The target was a GAD-like domain-containing protein from Actinomyces, possibly a single domain of it: FGFDGFGQGRSWITDPVEWAPVVDAWLEGIDLPFPPQRWHCIARTTLGTMRLWGEISGPALDIDVIDGAIYPNASEAEDMTDPVVRERSGCINFTDPLEDLDDDEVTGRPLAVEGIERLGVPGADEVLGFVPPLSFGGQVSADRLSVQKAVPYLVGLAQSTPRYLGMDFMAAWGGA

The starting nanobody, numbered sequentially along its chain, was: EVQLVESGGGLVQAGGSLRLSCVASGIPLGTYRQAWYRQPPGNERDWVATIPNEFTRYADSVKGRFTVSRDNAKNTLYLQMNSLEPEDTATYYCWDKITKIWGQGTLVTVSS

Here is the predicted structure of the unmutated complex.
């Protein structure tokens, strides 16, 4: 694997050093339900949704940059100080791909698919992003997407988008 | 099985109000994005409104008259429709971003 996108779901394995400023910007001021620790971006999608790996808690956070939501998943949290758990968690993460879930509000079609049709598949250092950001108004529509340099765009987006701790989906669903 | 079930549609005179409900089962609605759409008779499905609250957005034709809200304790999405016009006649659907599913729809008829 490298930092190239793979599969039809269009996700990339990310360089955690390169993406560290994005993680810092997106988590700034968020009171996470995990012990204090460093978090690393390990994967991202066409639209910039991210999966984060915690040095204590493993792959227990996703960031939806379209909605400004940081989603914890305590049921996926694992003790990364245990070598057996650390090895297994890496395998599990690799087989559970991150997806862009947004639909275009005008057409009803998948937003990322339409974005790629209009703008092409973004390169390893690029995302398709809204300019201006959705927090300034407007519909979720592919005709408002443009190709952006991923790291500077997502850092700036964190500063212009209300960010919030989202619901732990599995915990709210009764841990079923 | 994940389901969205709309209700609250019916016949109402112009100027009236209705409140639609969309009860979710099999998935918590939470803070994820949901939307209302409508399909007028013989026409394509049109976007009406999108939640979450921080970015709640409305189609221009309904802005100021419709309000979307969510009650997480009841796992229910609402659309409050006021000052209804005959042009609001449509089958109304809720939609969930996580599952990509649609409800079966509830018919609203606004008579003049």
């Amino acid at each position: 694997f490298g930092f190239d996108g793979f599969g039809q779901g269009r996700s990339w394995i990310t360089d955690p050093v390169e993406w560290a400023p994005v993680v810092d910007a997106w988590l700034e001021g968020i009171d996470l339900p995990f012990p204090p620790q460093r978090w690393h971006c390990i994967a991202r999608t066409t639209l910039g949704t991210m999966r984060l790996w915690g040095e204590i808690s493993g792959p227990a956070l996703d960031i939806d940059v379209i909605d400004g939501a940081i989603y914890p998943n305590a049921s996926e949290a694992e003790d990364m100080t245990d070598p057996v758990v650390r090895e297994r968690s890496g395998c599990i993460n690799f087989t559970d791909p991150l997806e862009d879930l947004d639909d275009d509000e005008v057409t009803g079609r998948p937003l990322a698919v339409e974005g790629i049709e209009r703008l092409g598949v973004p390169g390893a250092d690029e995302v398709l992003g809204f300019v201006p950001p959705l927090s300034f108004g407007g519909q979720v529509s592919a005709d408002r997407l443009s190709v952006q340099k991923a790291v500077p765009y997502l850092v700036g987006l964190a500063q212009s988008t209300p960010r919030y701790l989202g619901m732990d989906f599995m915990a709210a669903w009764g841990g079923a | 099985e994940v389901q969205l079930v709309e209700s609250g549609g019916g016949l109402v005179q112009a100027g009236g109000s209705l409140r639609l409900s969309c009860v979710a089962s099999g998935i918590p609605l939470g803070t994820y994005r949901q939307a209302w759409y409508r399909q007028p008779p013989g026409n394509e499905r049109d976007w009406v409104a999108t939640i979450p609250n921080e970015f709640t957005r409305y189609a221009d034709s309904v802005k100021g008259r419709f309000t979307v809200s969510r009650d997480n304790a009841k796992n229910t999405l609402y659309l409050q429709m006021n000052s209804l016009e005959p042009e609001d006649t449509a089958t109304y659907y809720c939609w969930d971003k996580i599952t990509k599913i649609w409800g079966q729809g509830t018919l609203v008829t606004v008579s003049s």

All structures and binding outcomes here were computed, and none was measured.

The first candidate combined Y32D in CDR1 with T50N in CDR2. Tyr32 had rested against the target's Met167 and Phe169, and Thr50 had hydrogen-bonded to its Glu105. The edits left a much weaker predicted binder, and the starting design remained the template. No reliable pose emerged, but replacing a ring with a carboxylate beside hydrophobic residues was plausibly costly.

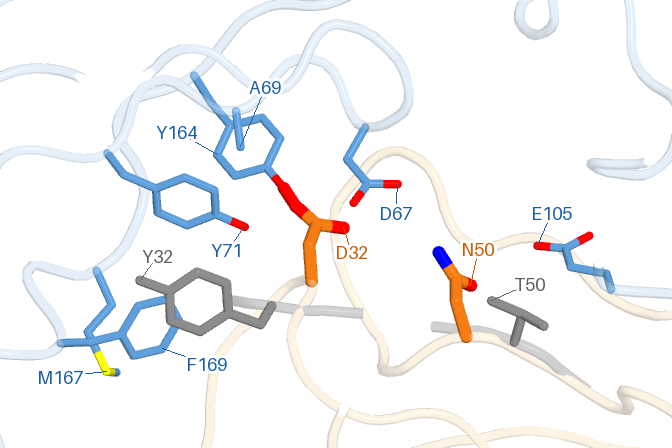
Y32D and T50N near target Glu105, Met167 and Phe169, with old side chains gray, new ones orange and target residues blue. Only one of the repeated predictions is pictured each time, with dashes for its possible hydrogen bonds; the text counts only contacts that most of the models share.

Next came T31F in CDR1 and K97Y in CDR3. Thr31 had grazed the target's Tyr164, Gly166 and Met167, while Lys97 had formed salt bridges with its Asp64, Asp67 and Asp102. Predicted affinity showed no real departure from the template, which was kept. Phe31 lay against target residues 167–169, Tyr97 met Asp103, and the binder's Arg33 picked up Asp64. These gains may have offset the lost lysine bridges.

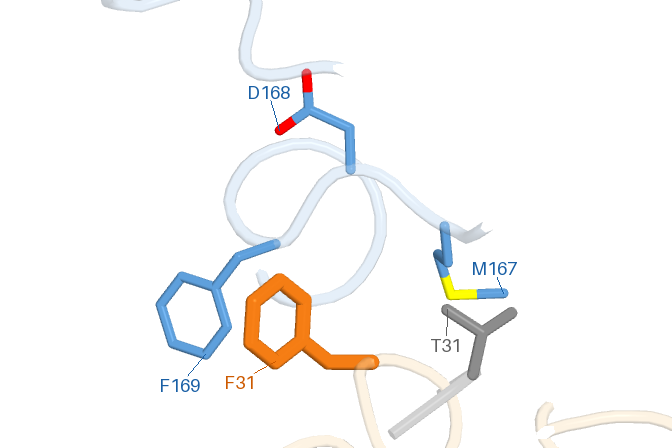
T31F beside target Met167, Asp168 and Phe169, with the old binder laid onto the new pose.

R57Q and K97W removed positive charges from CDR2 and CDR3, where Arg57 had paired with the target's Glu105 and Lys97 with its aspartates. With the binder so modified, predicted affinity fell sharply. The complex could not be modelled with confidence, though losing both charges probably suited this acidic surface poorly.

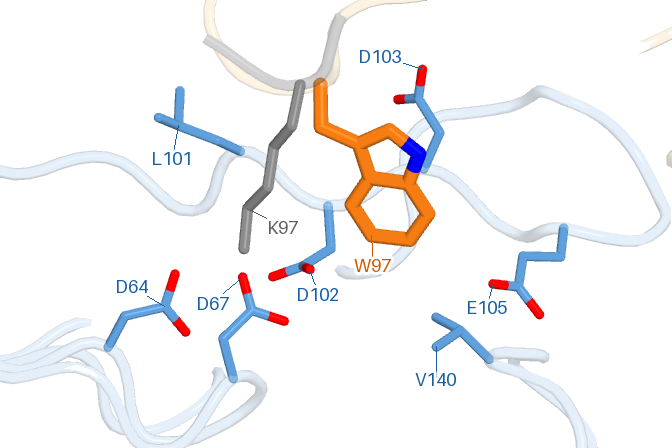
K97W near target Asp64, Asp67 and Asp102, with the variant laid onto the earlier design's pose.

E54F altered a CDR2 residue with no steady target contact, and W95K a CDR3 residue that only brushed the target's Asp103. Introducing them decreased predicted affinity. The pose was uncertain, and the old contacts did not explain the decline.

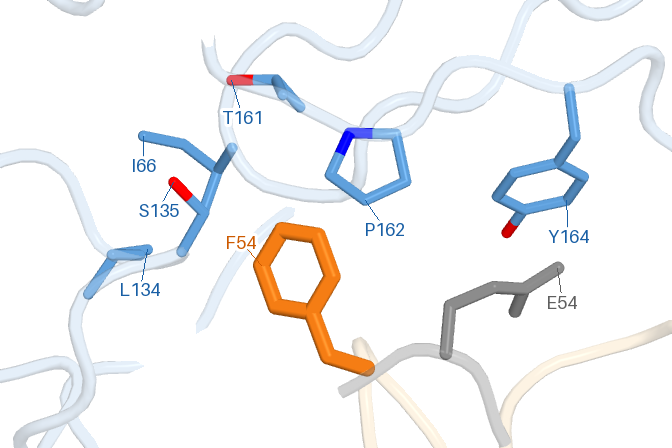
E54F near target Leu134, Pro162 and Tyr164.

Y32K replaced the ring lying on the target's Met167 and Phe169, and R57N the arginine bridging to its Glu105. The binder's predicted hold loosened greatly. No dependable structure resulted, but lysine presumably could not mimic the ring, nor asparagine supply arginine's reach and charge.

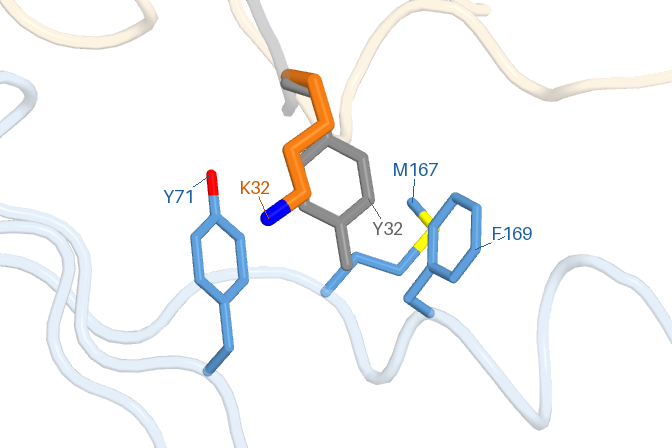
Y32K near target Tyr71, Met167 and Phe169.

R33K changed the CDR1 arginine paired with the target's Asp67, while E54S shortened the unengaged glutamate. They left a binder predicted to be about equally good, and the template stood. Lys33 bridged to target Asp67 and Asp102, and Ser54 touched Tyr164, but the binder's Lys97 lost Asp64 and Asp67. The charge pairing seemed to have been redistributed without net gain.

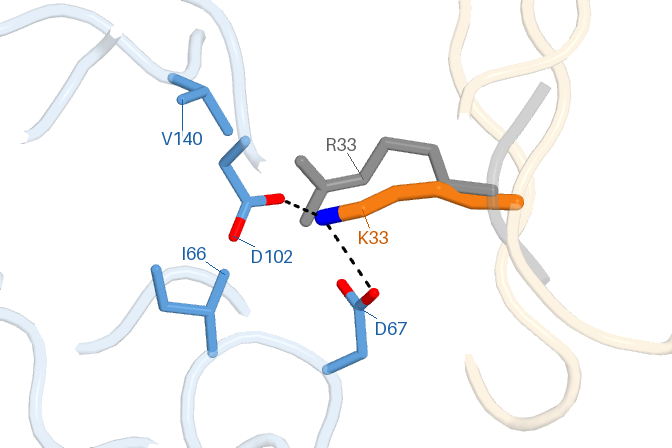
R33K near target Asp67 and Asp102.

F55I in CDR2 replaced a ring lying on the target's Ser135 and Pro162, and I98A in CDR3 trimmed a side chain touching its Phe169. Predicted affinity declined from that of the template. Without a trustworthy pose, reduced hydrophobic contact at either site was only a possible cause.

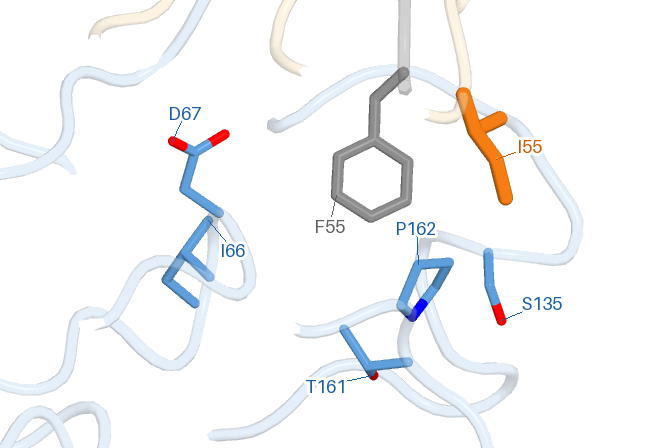
F55I near target Ser135 and Pro162.

G30W enlarged a CDR1 residue that had skimmed the target's Met167, and R57Y removed the salt bridge to its Glu105. Through these edits, predicted affinity fell. The binder's placement was unresolved, so crowding by the tryptophan and loss of the charge both remained possible explanations.

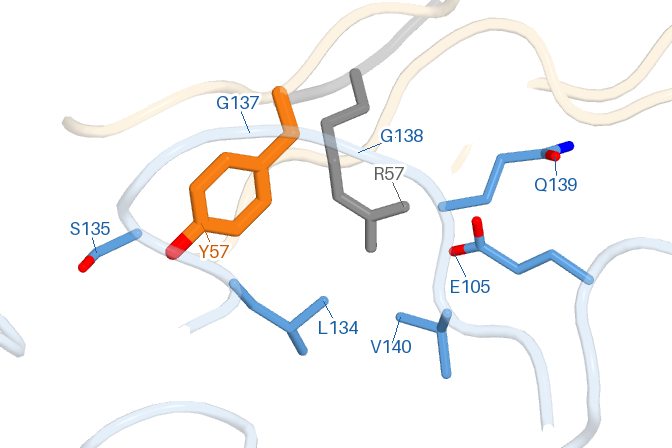
R57Y near target Glu105, Gly138 and Gln139.

R33Y and T50L replaced the binder's polar links to the target's Asp67 and Glu105, respectively. Introducing them greatly decreased predicted affinity. No convincing pose was found, but bulky, uncharged side chains may have left those carboxylates poorly compensated.

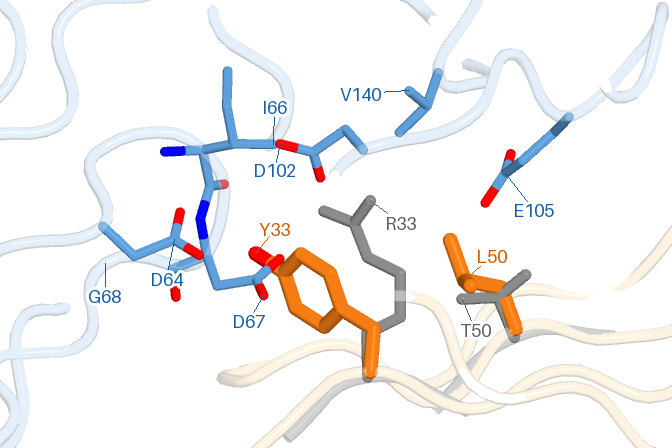
R33Y and T50L near target Asp67 and Glu105, with the variant laid onto the earlier design's pose.

P28L changed a CDR1 proline resting on the target's Met167, and R57T shortened the partner of its Glu105. The predicted hold loosened, and the pose was unreliable. Every candidate lacking Arg57 had fared poorly, suggesting that its salt bridge mattered, although each had carried another edit.

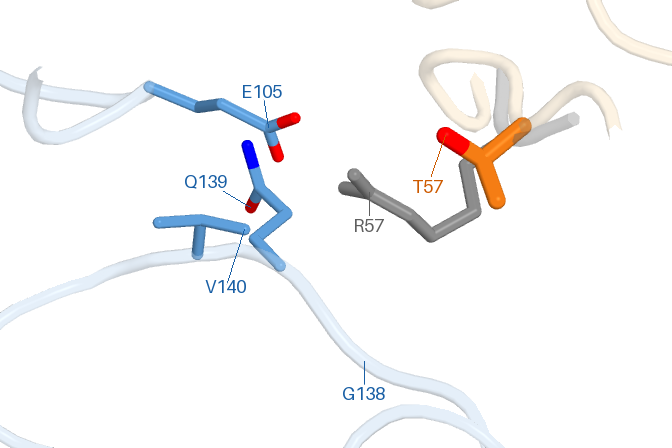
R57T near target Glu105 and Gly138, with the variant laid onto the earlier design's pose.

G30I added bulk where glycine had lightly touched the target's Met167, and I98E put a charge where isoleucine had met its Phe169. The pair left a weaker predicted binder with no settled pose. Glutamate was probably a poor neighbor for an aromatic ring, and the loop may also have needed glycine's flexibility.

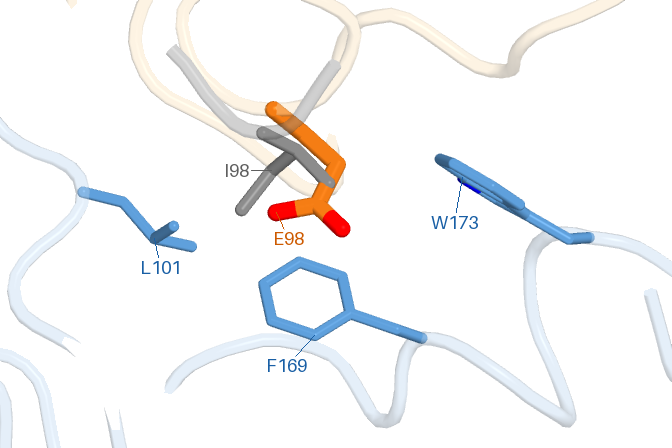
I98E near target Leu101, Phe169 and Trp173.

Y32E and R33Y altered adjacent CDR1 residues, which had contacted the target's Met167 and Phe169 and its Asp67, respectively. Predicted affinity again declined from the template. The geometry was uncertain, but the loop had become more negative, which likely disfavored an acidic target.

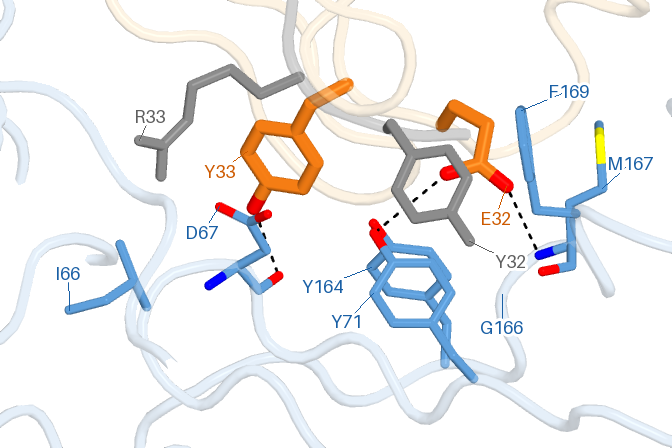
Y32E and R33Y near target Asp67, Met167 and Phe169.

T50K replaced the threonine hydrogen-bonded to the target's Glu105, and E54F again replaced the unengaged glutamate. Modified in this way, the binder fell in predicted affinity and had no credible pose. Charge alone would have favored lysine, so its length or the accompanying phenylalanine may have been responsible.

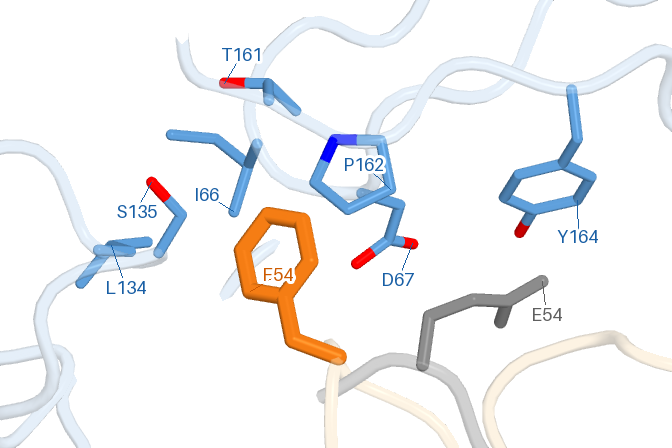
E54F near target Ser135, Pro162 and Tyr164.

P28N and T31N placed amides in CDR1, where Pro28 had rested on the target's Met167 and Thr31 had grazed its Tyr164, Gly166 and Met167. Introducing them increased predicted affinity, and this candidate became the template. Asn28 hydrogen-bonded to the target backbone at Ala171 and, through its own backbone, at Ala172. Asn31 bonded to the backbone at Leu165 and Met167, and its main chain to Tyr164. The binder's Tyr32 also gained a bond to the Met167 backbone. Short amides apparently suited this stretch of exposed peptide groups, though their separate contributions were unknown.

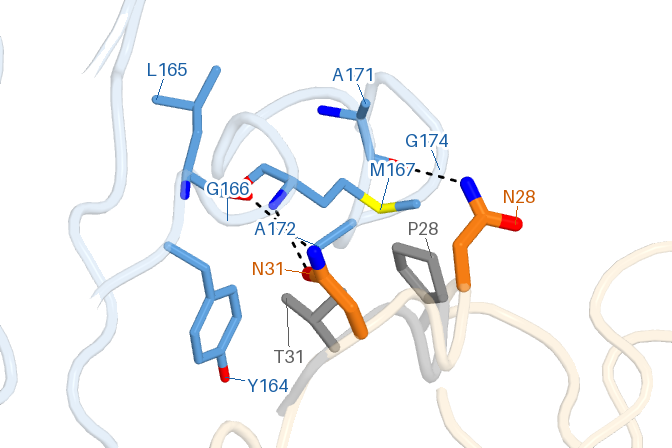
T31N and P28N near target Tyr164, Leu165, Met167, Ala171 and Ala172.

P52V and F55L followed in CDR2, where Pro52 had made no steady contact and Phe55 had lain on the target's Ser135 and Pro162. The predicted hold tightened greatly, and both edits joined the template. Val52 settled against target Asp67 and Tyr164, Leu55 retained Pro162, and the binder's Lys100 in CDR3 gained a hydrogen bond to the target's Asp100 backbone. The aliphatic pair probably fitted this surface more closely, although neither edit was tested alone.

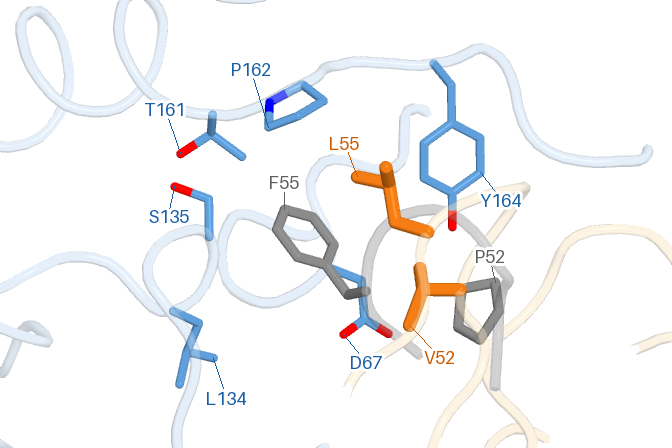
F55L and P52V near target Asp67, Pro162 and Tyr164.

N31G removed the amide bonded to the backbone of target Leu165 and Met167, and Y32D the ring against its Tyr71, Met167 and Ala172. These edits left a weaker predicted binder and were discarded. Gly31 kept only the main-chain bond to target Tyr164, and Asp32 scarcely reached the target. The loss of side-chain hydrogen bonds and ring contacts likely accounted for the decline.

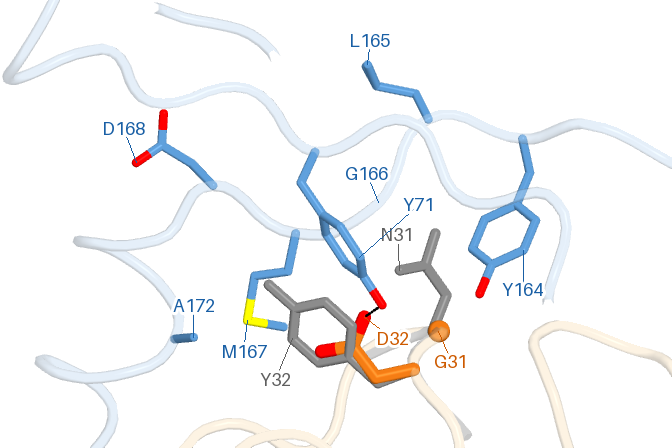
Y32D and N31G near target Tyr71, Tyr164, Met167 and Ala172.

N28I replaced the asparagine bonded to the target's Ala171 and Ala172, and K97F the lysine bridging its aspartates. Predicted affinity declined steeply from the template. Ile28 touched only target Met167, Phe97 lay against Glu105, and the binder's Asn31 lost its bonds to Leu165 and Met167. Since a ring at position 97 had once been tolerated alongside T31F, the disrupted CDR1 network probably contributed along with the lost charge.

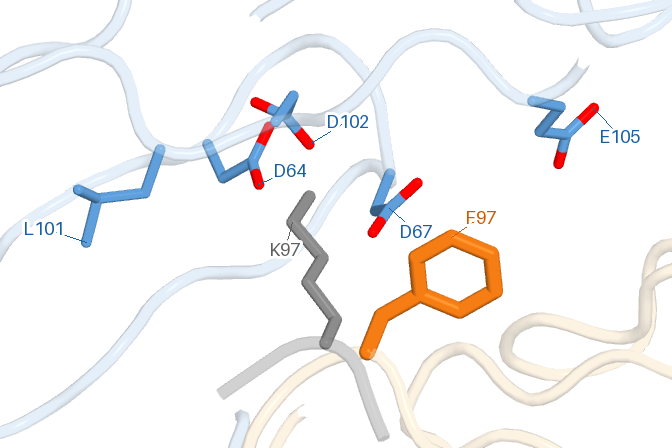
K97F near target Asp64, Asp67, Asp102 and Glu105.

The best design, predicted to bind far more strongly than the start and modelled with a confident interface, carried P28N, T31N, P52V and F55L: EVQLVESGGGLVQAGGSLRLSCVASGINLGNYRQAWYRQPPGNERDWVATIVNELTRYADSVKGRFTVSRDNAKNTLYLQMNSLEPEDTATYYCWDKITKIWGQGTLVTVSS

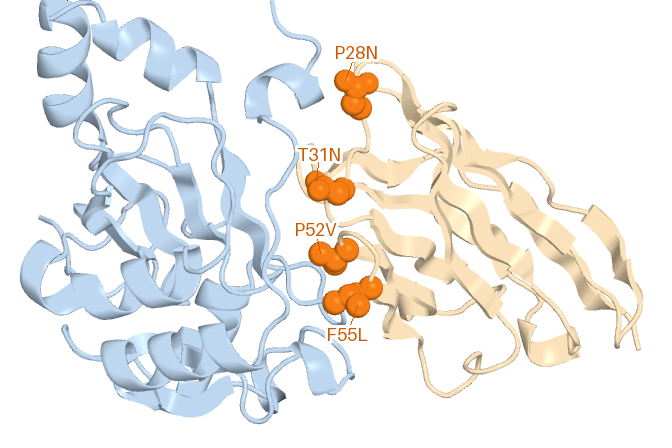
The final complex, with the target pale blue, the binder pale orange and the side chains that differ from the start as orange spheres.

The predictions favored a binder that met each part of this target with matching chemistry. Along target residues 164–172, they favored asparagines at binder positions 28 and 31 for backbone hydrogen bonding, with Tyr32 against Tyr71, Met167 and Ala172. Nonpolar contacts came from the binder's Val52 and Leu55 at target Tyr164 and Pro162, and from its Ile98 at Tyr71 and Trp173. The target's Asp64, Asp67, Asp102, Asp103 and Glu105 were best met by positive side chains at binder positions 33, 57, 97 and 100, with lysine apparently acceptable at 33.

With the caveat that every edit was tested in a pair, the predictions argued against charge at binder position 32, bulk at 30, phenylalanine at 54, tyrosine at 33, a small or acidic residue at 98, and replacement of Thr50 or Arg57.